Engineer: A serine of the kind that normally bears a carrier domain's phosphopantetheine arm sits in our site. The target is a carrier domain-containing protein from Actinomycetes, possibly just one domain of it, and the binder is an antibody Fv.

Target: MTSVEDLCTLISGQITWGRGQSPQQLTPDTMLLEMGLLDSLAIMQIVTALNSQAGIVLPDTEIVAANFRSPAALWKLIESLPAGATQ

Starting design: VH: EVQLVQSGAEVKKPGESLKISCKGSGYTFTNYGLGWVRQMPGKGLEWMGIIFPRKSLTRYSPSFQGQVTISADKSITTAYLQWSSLKASDTAMYYCARLSESKPLLYIDLWGQGTLVTVSS VL: DIVMTQTPLSSPVTLGQPASISCRSSQSVPNGYGIYGISWLQQRPGQPPRLLIYEISNRASGVPDRFSGSGAGTDFTLKISRVEAEDVGVYYCMQSSIISATFGGGTKVEIK

Predicted complex (target, then binder):
Amino acid sequence: MTSVEDLCTLISGQITWGRGQSPQQLTPDTMLLEMGLLDSLAIMQIVTALNSQAGIVLPDTEIVAANFRSPAALWKLIESLPAGATQ
Amino acid sequence: EVQLVQSGAEVKKPGESLKISCKGSGYTFTNYGLGWVRQMPGKGLEWMGIIFPRKSLTRYSPSFQGQVTISADKSITTAYLQWSSLKASDTAMYYCARLSESKPLLYIDLWGQGTLVTVSS
Amino acid sequence: DIVMTQTPLSSPVTLGQPASISCRSSQSVPNGYGIYGISWLQQRPGQPPRLLIYEISNRASGVPDRFSGSGAGTDFTLKISRVEAEDVGVYYCMQSSIISATFGGGTKVEIK
């Protein structure tokens, strides 16, 4: 995981897109919560995918809606994590 | 009818194991997180932890990590709260609680009726 | 760690008179996006809790309009415009995240 664009791809993979819809390209500024793209299960899938696919462990205290408002918001959290949390 | 139905009251001695249940009915069980809440006699409500049954993802409150096990069997739409060795201080009412899916975890929209657990010598 | 502090601890009220319950969070709770949900619960004697108010000010289905919620930032209020006998019980504010909830200590409403 080296860019916010990599994160957008990971997030897009955890969203259940509607039948007959193509997965949309997310941008760092996509308003994930306001557009109704994430529910609690999707957020927990993103948390799990960050760990399994990128080795990133989010602290439980950071698994809050504010950090999932957009890919940019989540990326800012990831950049702020101690180096040991990005294993 | 959308409901959470919990197992009956338990009277136990210290050191015994216990597993109590919460069955969800009338909704898609795997679409919601299910939490457990403790209420000690005469006290307030305490969050214990949550399970997301689809992937068996659990998170515990720090006070309860290692003290209880939360699990689910999605084939029978049932969540569980389990102790390996009960203490007298585990005497309490235990509620299961469903978290709303309308927005990420903003409120509890459904409560079970409660399971009273009494642990005494 | 978010702490929810309720006042008063007990609210004895004459029938038909208003009651007001305050809840303060240790951290700011932004309006509008559901980042932290603020809810109010009622627990009548011998019953499980039930949802009264969600997202600060929305009444849950079946909740009488004498109940109202308000607030922003760190300060939230539940009001009962005219207390009835069936309103006796303990009221909790609650803040939720994706994986947890934090409850206030409760306010006992009783008829004097």

Analyst: The structures are computed, and each effect comes from a model's rating of the predicted interface, not from measurement. H: and L: mark the binder's heavy and light chains, each numbered sequentially, and target residues have no prefix. Each variant is compared with the baseline, the best design so far.

Engineer: Choose one label for L:I99M: beneficial, detrimental or neutral.

Analyst: Detrimental, by prediction. In CDR-L3, L:I99 rests against M44, D60 and I63. With methionine there is no reliable model of the complex, so I can only infer that the compact, branched isoleucine fits better than a long, flexible chain. Isoleucine stays.

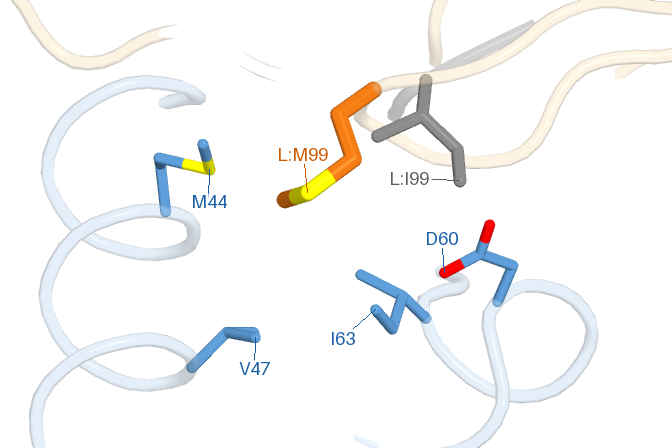
L:I99M beside M44, V47, D60 and I63, with the old side chain gray, the new one orange and target residues blue. Only one of the repeated predictions is pictured each time, with dashes for its possible hydrogen bonds; some don't hold up in repeat predictions, and the text doesn't count them.

Engineer: Is the H:K103N variant a weaker or stronger partner?

Analyst: Neither, as modelled. This CDR-H3 lysine only grazes S40, whereas asparagine lies against D39 and hydrogen-bonds to the backbone of L38. The new bond may just repay the cost of taking polar groups out of water. The baseline is unchanged.

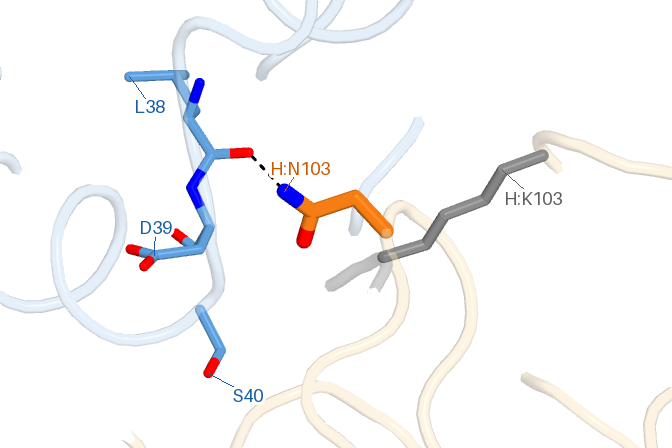
H:K103N near target residues L38, D39 and S40.

Engineer: Tell me if L:Y36N compromises binding.

Analyst: No, predicted binding is intact. The CDR-L1 tyrosine touches V64, and asparagine makes no lasting contact, which suggests that the ring contributes little. With nothing gained, the tyrosine remains.

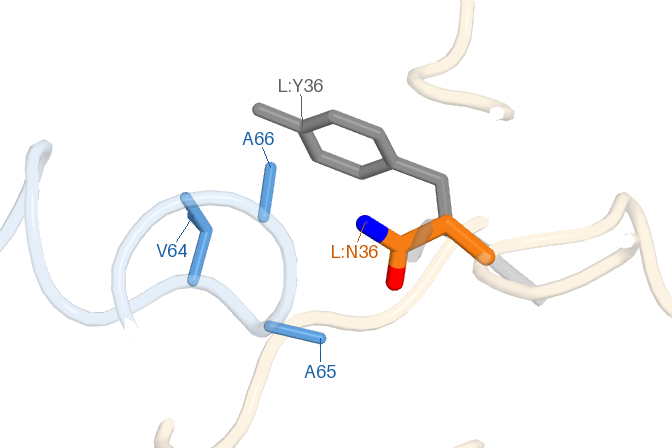
L:Y36N with target residues V64, A65 and A66.

Engineer: Which label fits H:R59V?

Analyst: Detrimental, the prediction says. H:R59 in CDR-H2 lies against M44 and forms a salt bridge with D60. Valine has neither the reach nor the charge, a likely cause, though the variant's placement is too uncertain to confirm it. We keep arginine.

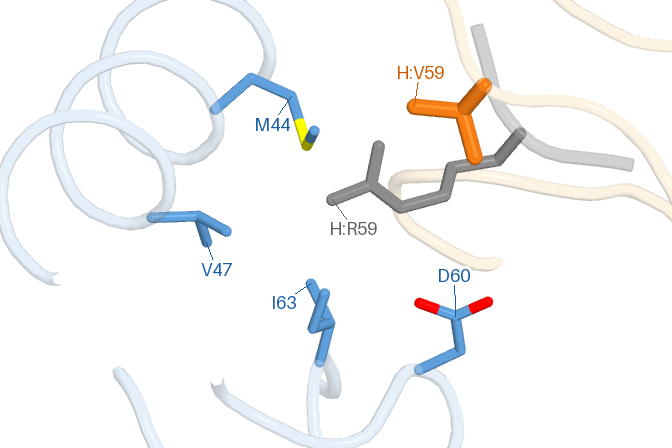
H:R59V with target residues M44, V47, D60 and I63.

Engineer: Does L:I98M make a weaker or stronger partner?

Analyst: Apparently neither, in the model. L:I98 in CDR-L3 nestles among S40, I43, I63 and V64. Methionine keeps the hydrophobic partners and trades S40 for A65, while L:I99 loses touch with D60. Either nonpolar chain seems to suit this patch, and isoleucine stays.

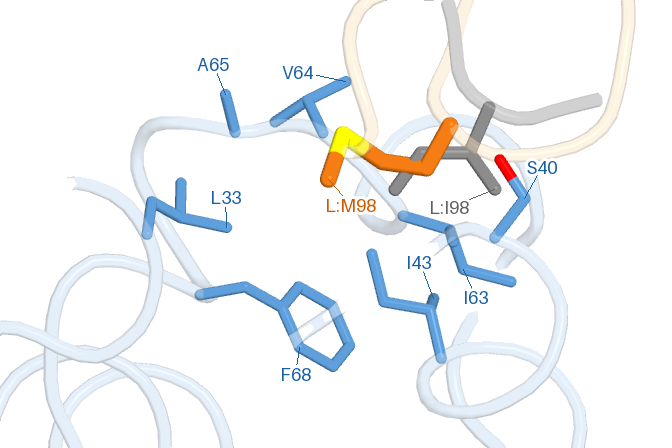
L:I98M among target residues including S40, I43, I63, V64 and A65.

Engineer: Does H:L57Y compromise binding?

Analyst: It doesn't; it is predicted to strengthen it. Leucine at this CDR-H2 position reaches only M44, while tyrosine spreads across L41, M44, Q45 and T48. Elsewhere, H:K103 now meets G36. The broad ring probably helps by covering successive turns of the target helix. This variant becomes the baseline.

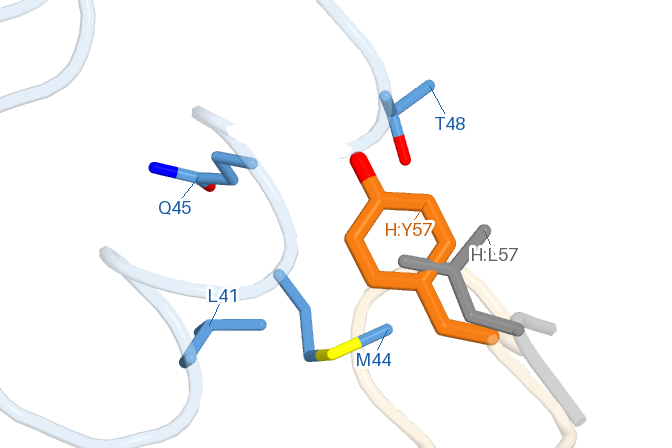
H:L57Y beside target residues L41, M44, Q45 and T48.

Engineer: Is L:Y33F beneficial, detrimental or neutral?

Analyst: Neutral, as computed. In the current baseline, this CDR-L1 tyrosine just brushes A66. Phenylalanine, lacking the hydroxyl, settles against E34 and R69, but a nonpolar ring may gain little from charged neighbours. The replacement is not kept.

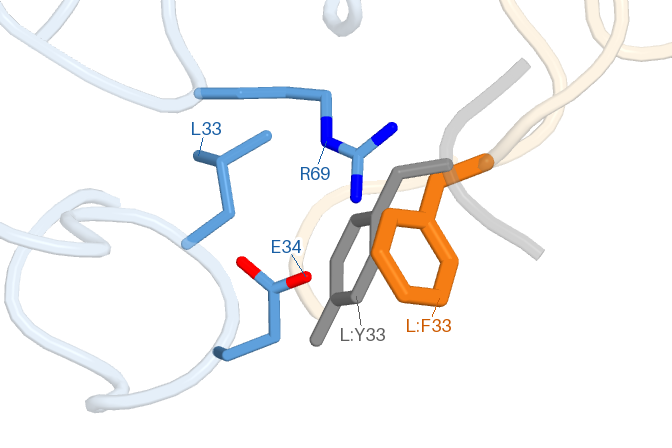
L:Y33F near target residues L33, E34 and R69.

Engineer: Is H:F52L/H:Y57S/H:R59M a weaker or stronger partner?

Analyst: Far weaker, it appears from the prediction. All these CDR-H2 residues touch M44 in the baseline. H:F52 also meets S40, H:Y57 covers the helix, and H:R59 pairs with D60. The variant has no dependable docked structure. Removing both rings and the charge plausibly dismantles this patch, but the blame cannot be divided. The baseline stands.

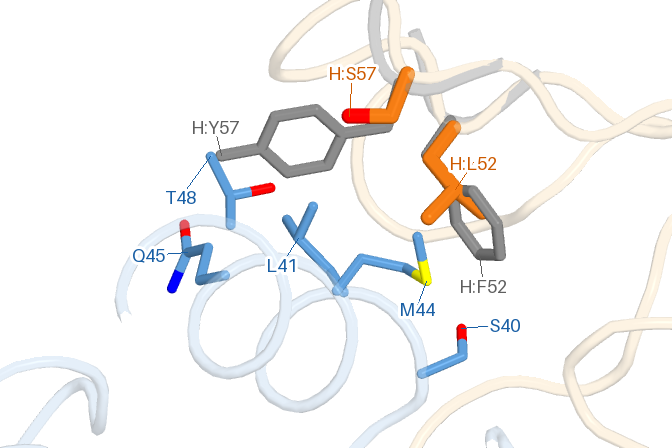
H:F52L/H:Y57S, laid onto the earlier design's pose, with target residues S40, L41, M44, Q45 and T48.

Engineer: Tell me if H:R54N/H:K103R/L:I99L compromises binding.

Analyst: Yes, predicted binding suffers badly. In the baseline, H:R54 of CDR-H2 touches L41, H:K103 touches G36, and L:I99 meets M44, D60 and I63. The variant cannot be placed with confidence, so no new contacts explain the loss. The L:I99M result makes that position a suspect, without clearing the others. None is carried forward.

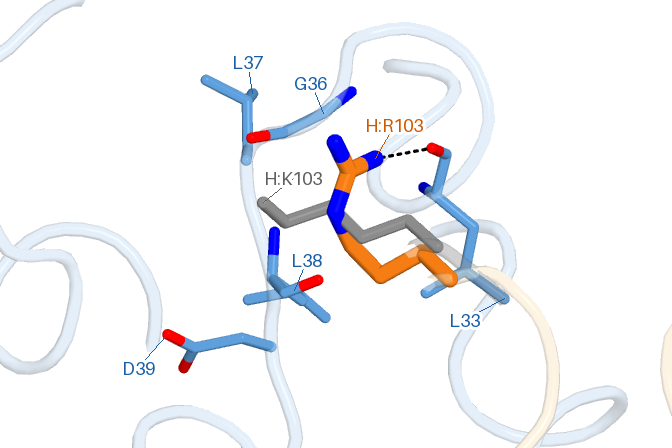
The H:K103R replacement with target residues L33, G36, L37, L38 and D39.

Engineer: Choose a label for L:S97D.

Analyst: Beneficial, by prediction. The CDR-L3 serine hardly reaches I63 and V64. Aspartate sits against V64 and hydrogen-bonds to the backbone of A65, at the start of a helix, where a negative charge is often welcome. L:I98 shifts from S40 to A65, and H:K103 leaves G36 to bond through its backbone with S40. I infer that the aspartate helps seat both loops. It joins H:L57Y in the baseline.

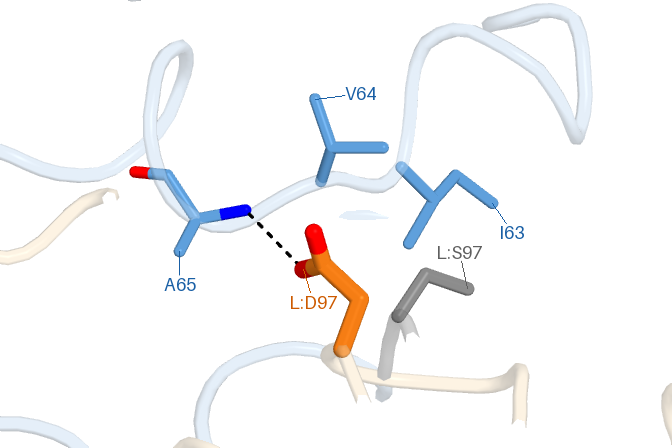
L:S97D beside target residues I63, V64 and A65.

Engineer: Weaker or stronger with H:Y57R?

Analyst: Weaker, as modelled. Arginine touches and hydrogen-bonds to T48 but gives up L41, M44 and Q45. Although H:R54 gains a bond to Q45, H:K103 and H:P104 each lose a backbone bond to S40. The new polar contacts seem a poor exchange for the ring's coverage, so tyrosine stays.

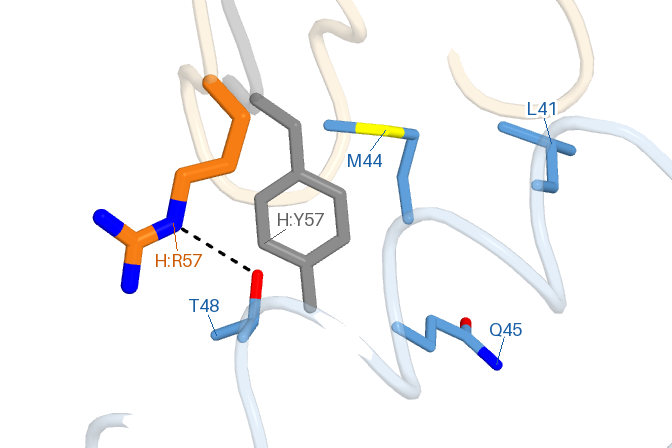
H:Y57R with target residues L41, M44, Q45 and T48.

Engineer: Does H:K103N compromise binding on this baseline?

Analyst: No, binding is expected to hold. The backbone-to-backbone bond with S40 goes, but asparagine's main chain still bonds to that serine, and L:I98 regains contact with it. Working through the backbone may explain why this position accepts either side chain. Lysine remains.

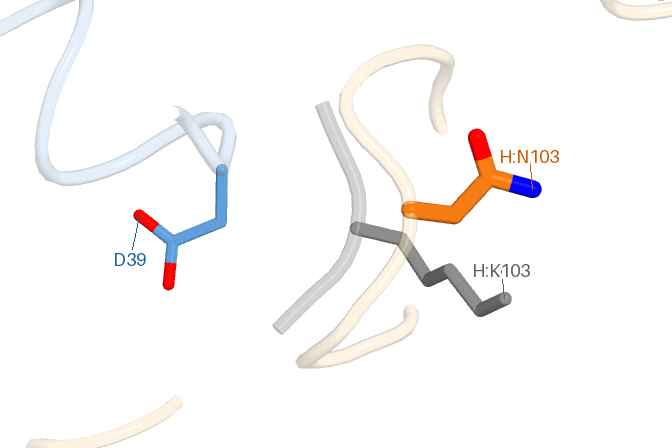
H:K103N near target residue D39.

Engineer: How would you label L:I98F?

Analyst: Strongly detrimental, in the prediction. Isoleucine now contacts I43, I63, V64, A65 and F68. Phenylalanine keeps them all and adds the target's L33, yet H:K103 loses its hydrogen bonds to S40. Perhaps the rigid ring props the interface apart where flexible methionine could adapt. We keep isoleucine.

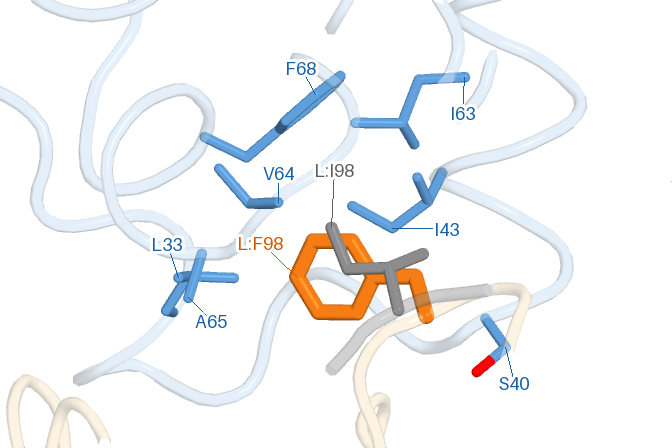
L:I98F among target residues L33, S40, I43, I63, V64, A65 and F68.

Engineer: Is H:P104V/L:G32I/L:Y33F a weaker or stronger partner?

Analyst: Apparently neither, as computed. In CDR-H3, valine keeps proline's contact with the target's L33 and adds D39, I43 and A65, but loses the backbone bond to S40. In CDR-L1, glycine only skims E34, whereas isoleucine reaches L33 and A65. Phenylalanine meets L33 and E34, as tyrosine does in this baseline. H:L106 and L:I98 also pick up S40. The extra packing may merely offset the lost bond, and the baseline stays.

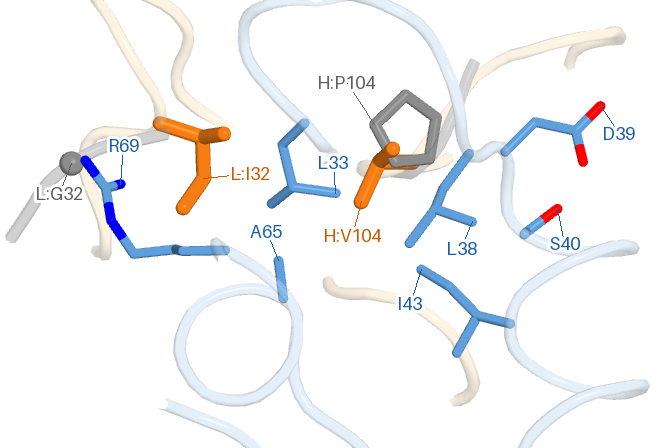
H:P104V/L:G32I with target residues including L33, D39, S40, I43 and A65.

Engineer: Tell me if L:G32I/L:Y33N/L:I38L compromises binding.

Analyst: It doesn't; predicted binding strengthens. All are in CDR-L1. L:I32 leans on the target's L33 and E34, where glycine offers almost nothing, while L:N33 keeps E34 and lets go of L33. Neither L:I38 nor L:L38 makes lasting target contact, so any effect there is presumably indirect. L:I98 trades F68 for S40, and L:I99 loses D60. The loop may fit better as a whole, but no single replacement earns the credit, and L:G32I also appears in a neutral combination. This becomes the baseline.

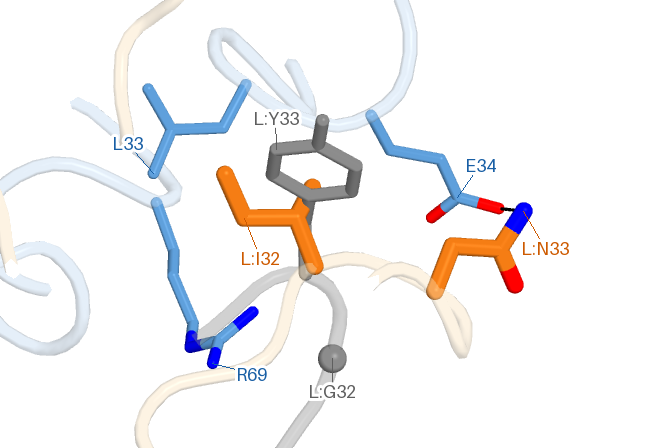
L:G32I/L:Y33N with target residues L33, E34 and R69, the old binder laid onto the new pose.

Engineer: Which design is best overall?

Analyst: The one carrying H:L57Y/L:G32I/L:Y33N/L:I38L/L:S97D. It is predicted to be far better than the start, with a confidently modelled interface.

Final design: VH: EVQLVQSGAEVKKPGESLKISCKGSGYTFTNYGLGWVRQMPGKGLEWMGIIFPRKSYTRYSPSFQGQVTISADKSITTAYLQWSSLKASDTAMYYCARLSESKPLLYIDLWGQGTLVTVSS VL: DIVMTQTPLSSPVTLGQPASISCRSSQSVPNINGIYGLSWLQQRPGQPPRLLIYEISNRASGVPDRFSGSGAGTDFTLKISRVEAEDVGVYYCMQSDIISATFGGGTKVEIK

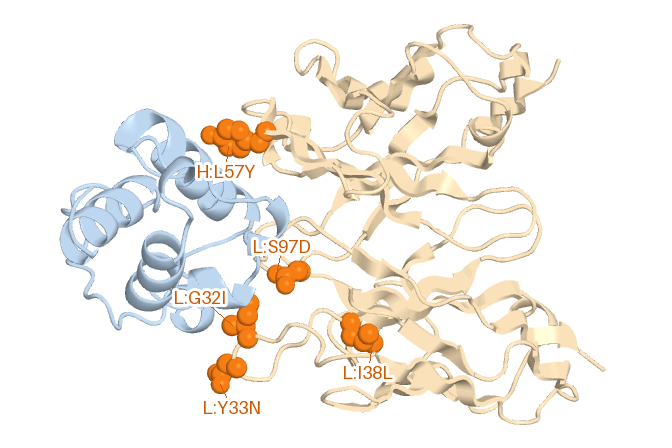
The whole final complex, target pale blue and binder pale orange, with side chains that differ from the start as orange spheres.

Engineer: What does this target want from a binder?

Analyst: The predictions favor broad cover of the helix around M44, with tyrosine at H:57, supported by H:F52, H:R54 against L41, and H:R59 pairing with D60. They favor aliphatic side chains at L:98 and L:99 against I43, M44, I63 and V64. Isoleucine suits both positions, while methionine is tolerated only at L:98. Around that core, they favor aspartate at L:97 for the backbone of A65, and a CDR-H3 backbone at H:103 and H:104 that can bond to S40. CDR-L1 is more permissive and does best with L:I32, L:N33 and L:L38 together.

They argue against phenylalanine at L:98, arginine at H:57, valine at H:59, and stripping CDR-H2 of its rings and charge at once. Added contacts seem not to pay when they cost the hydrogen bonds to S40.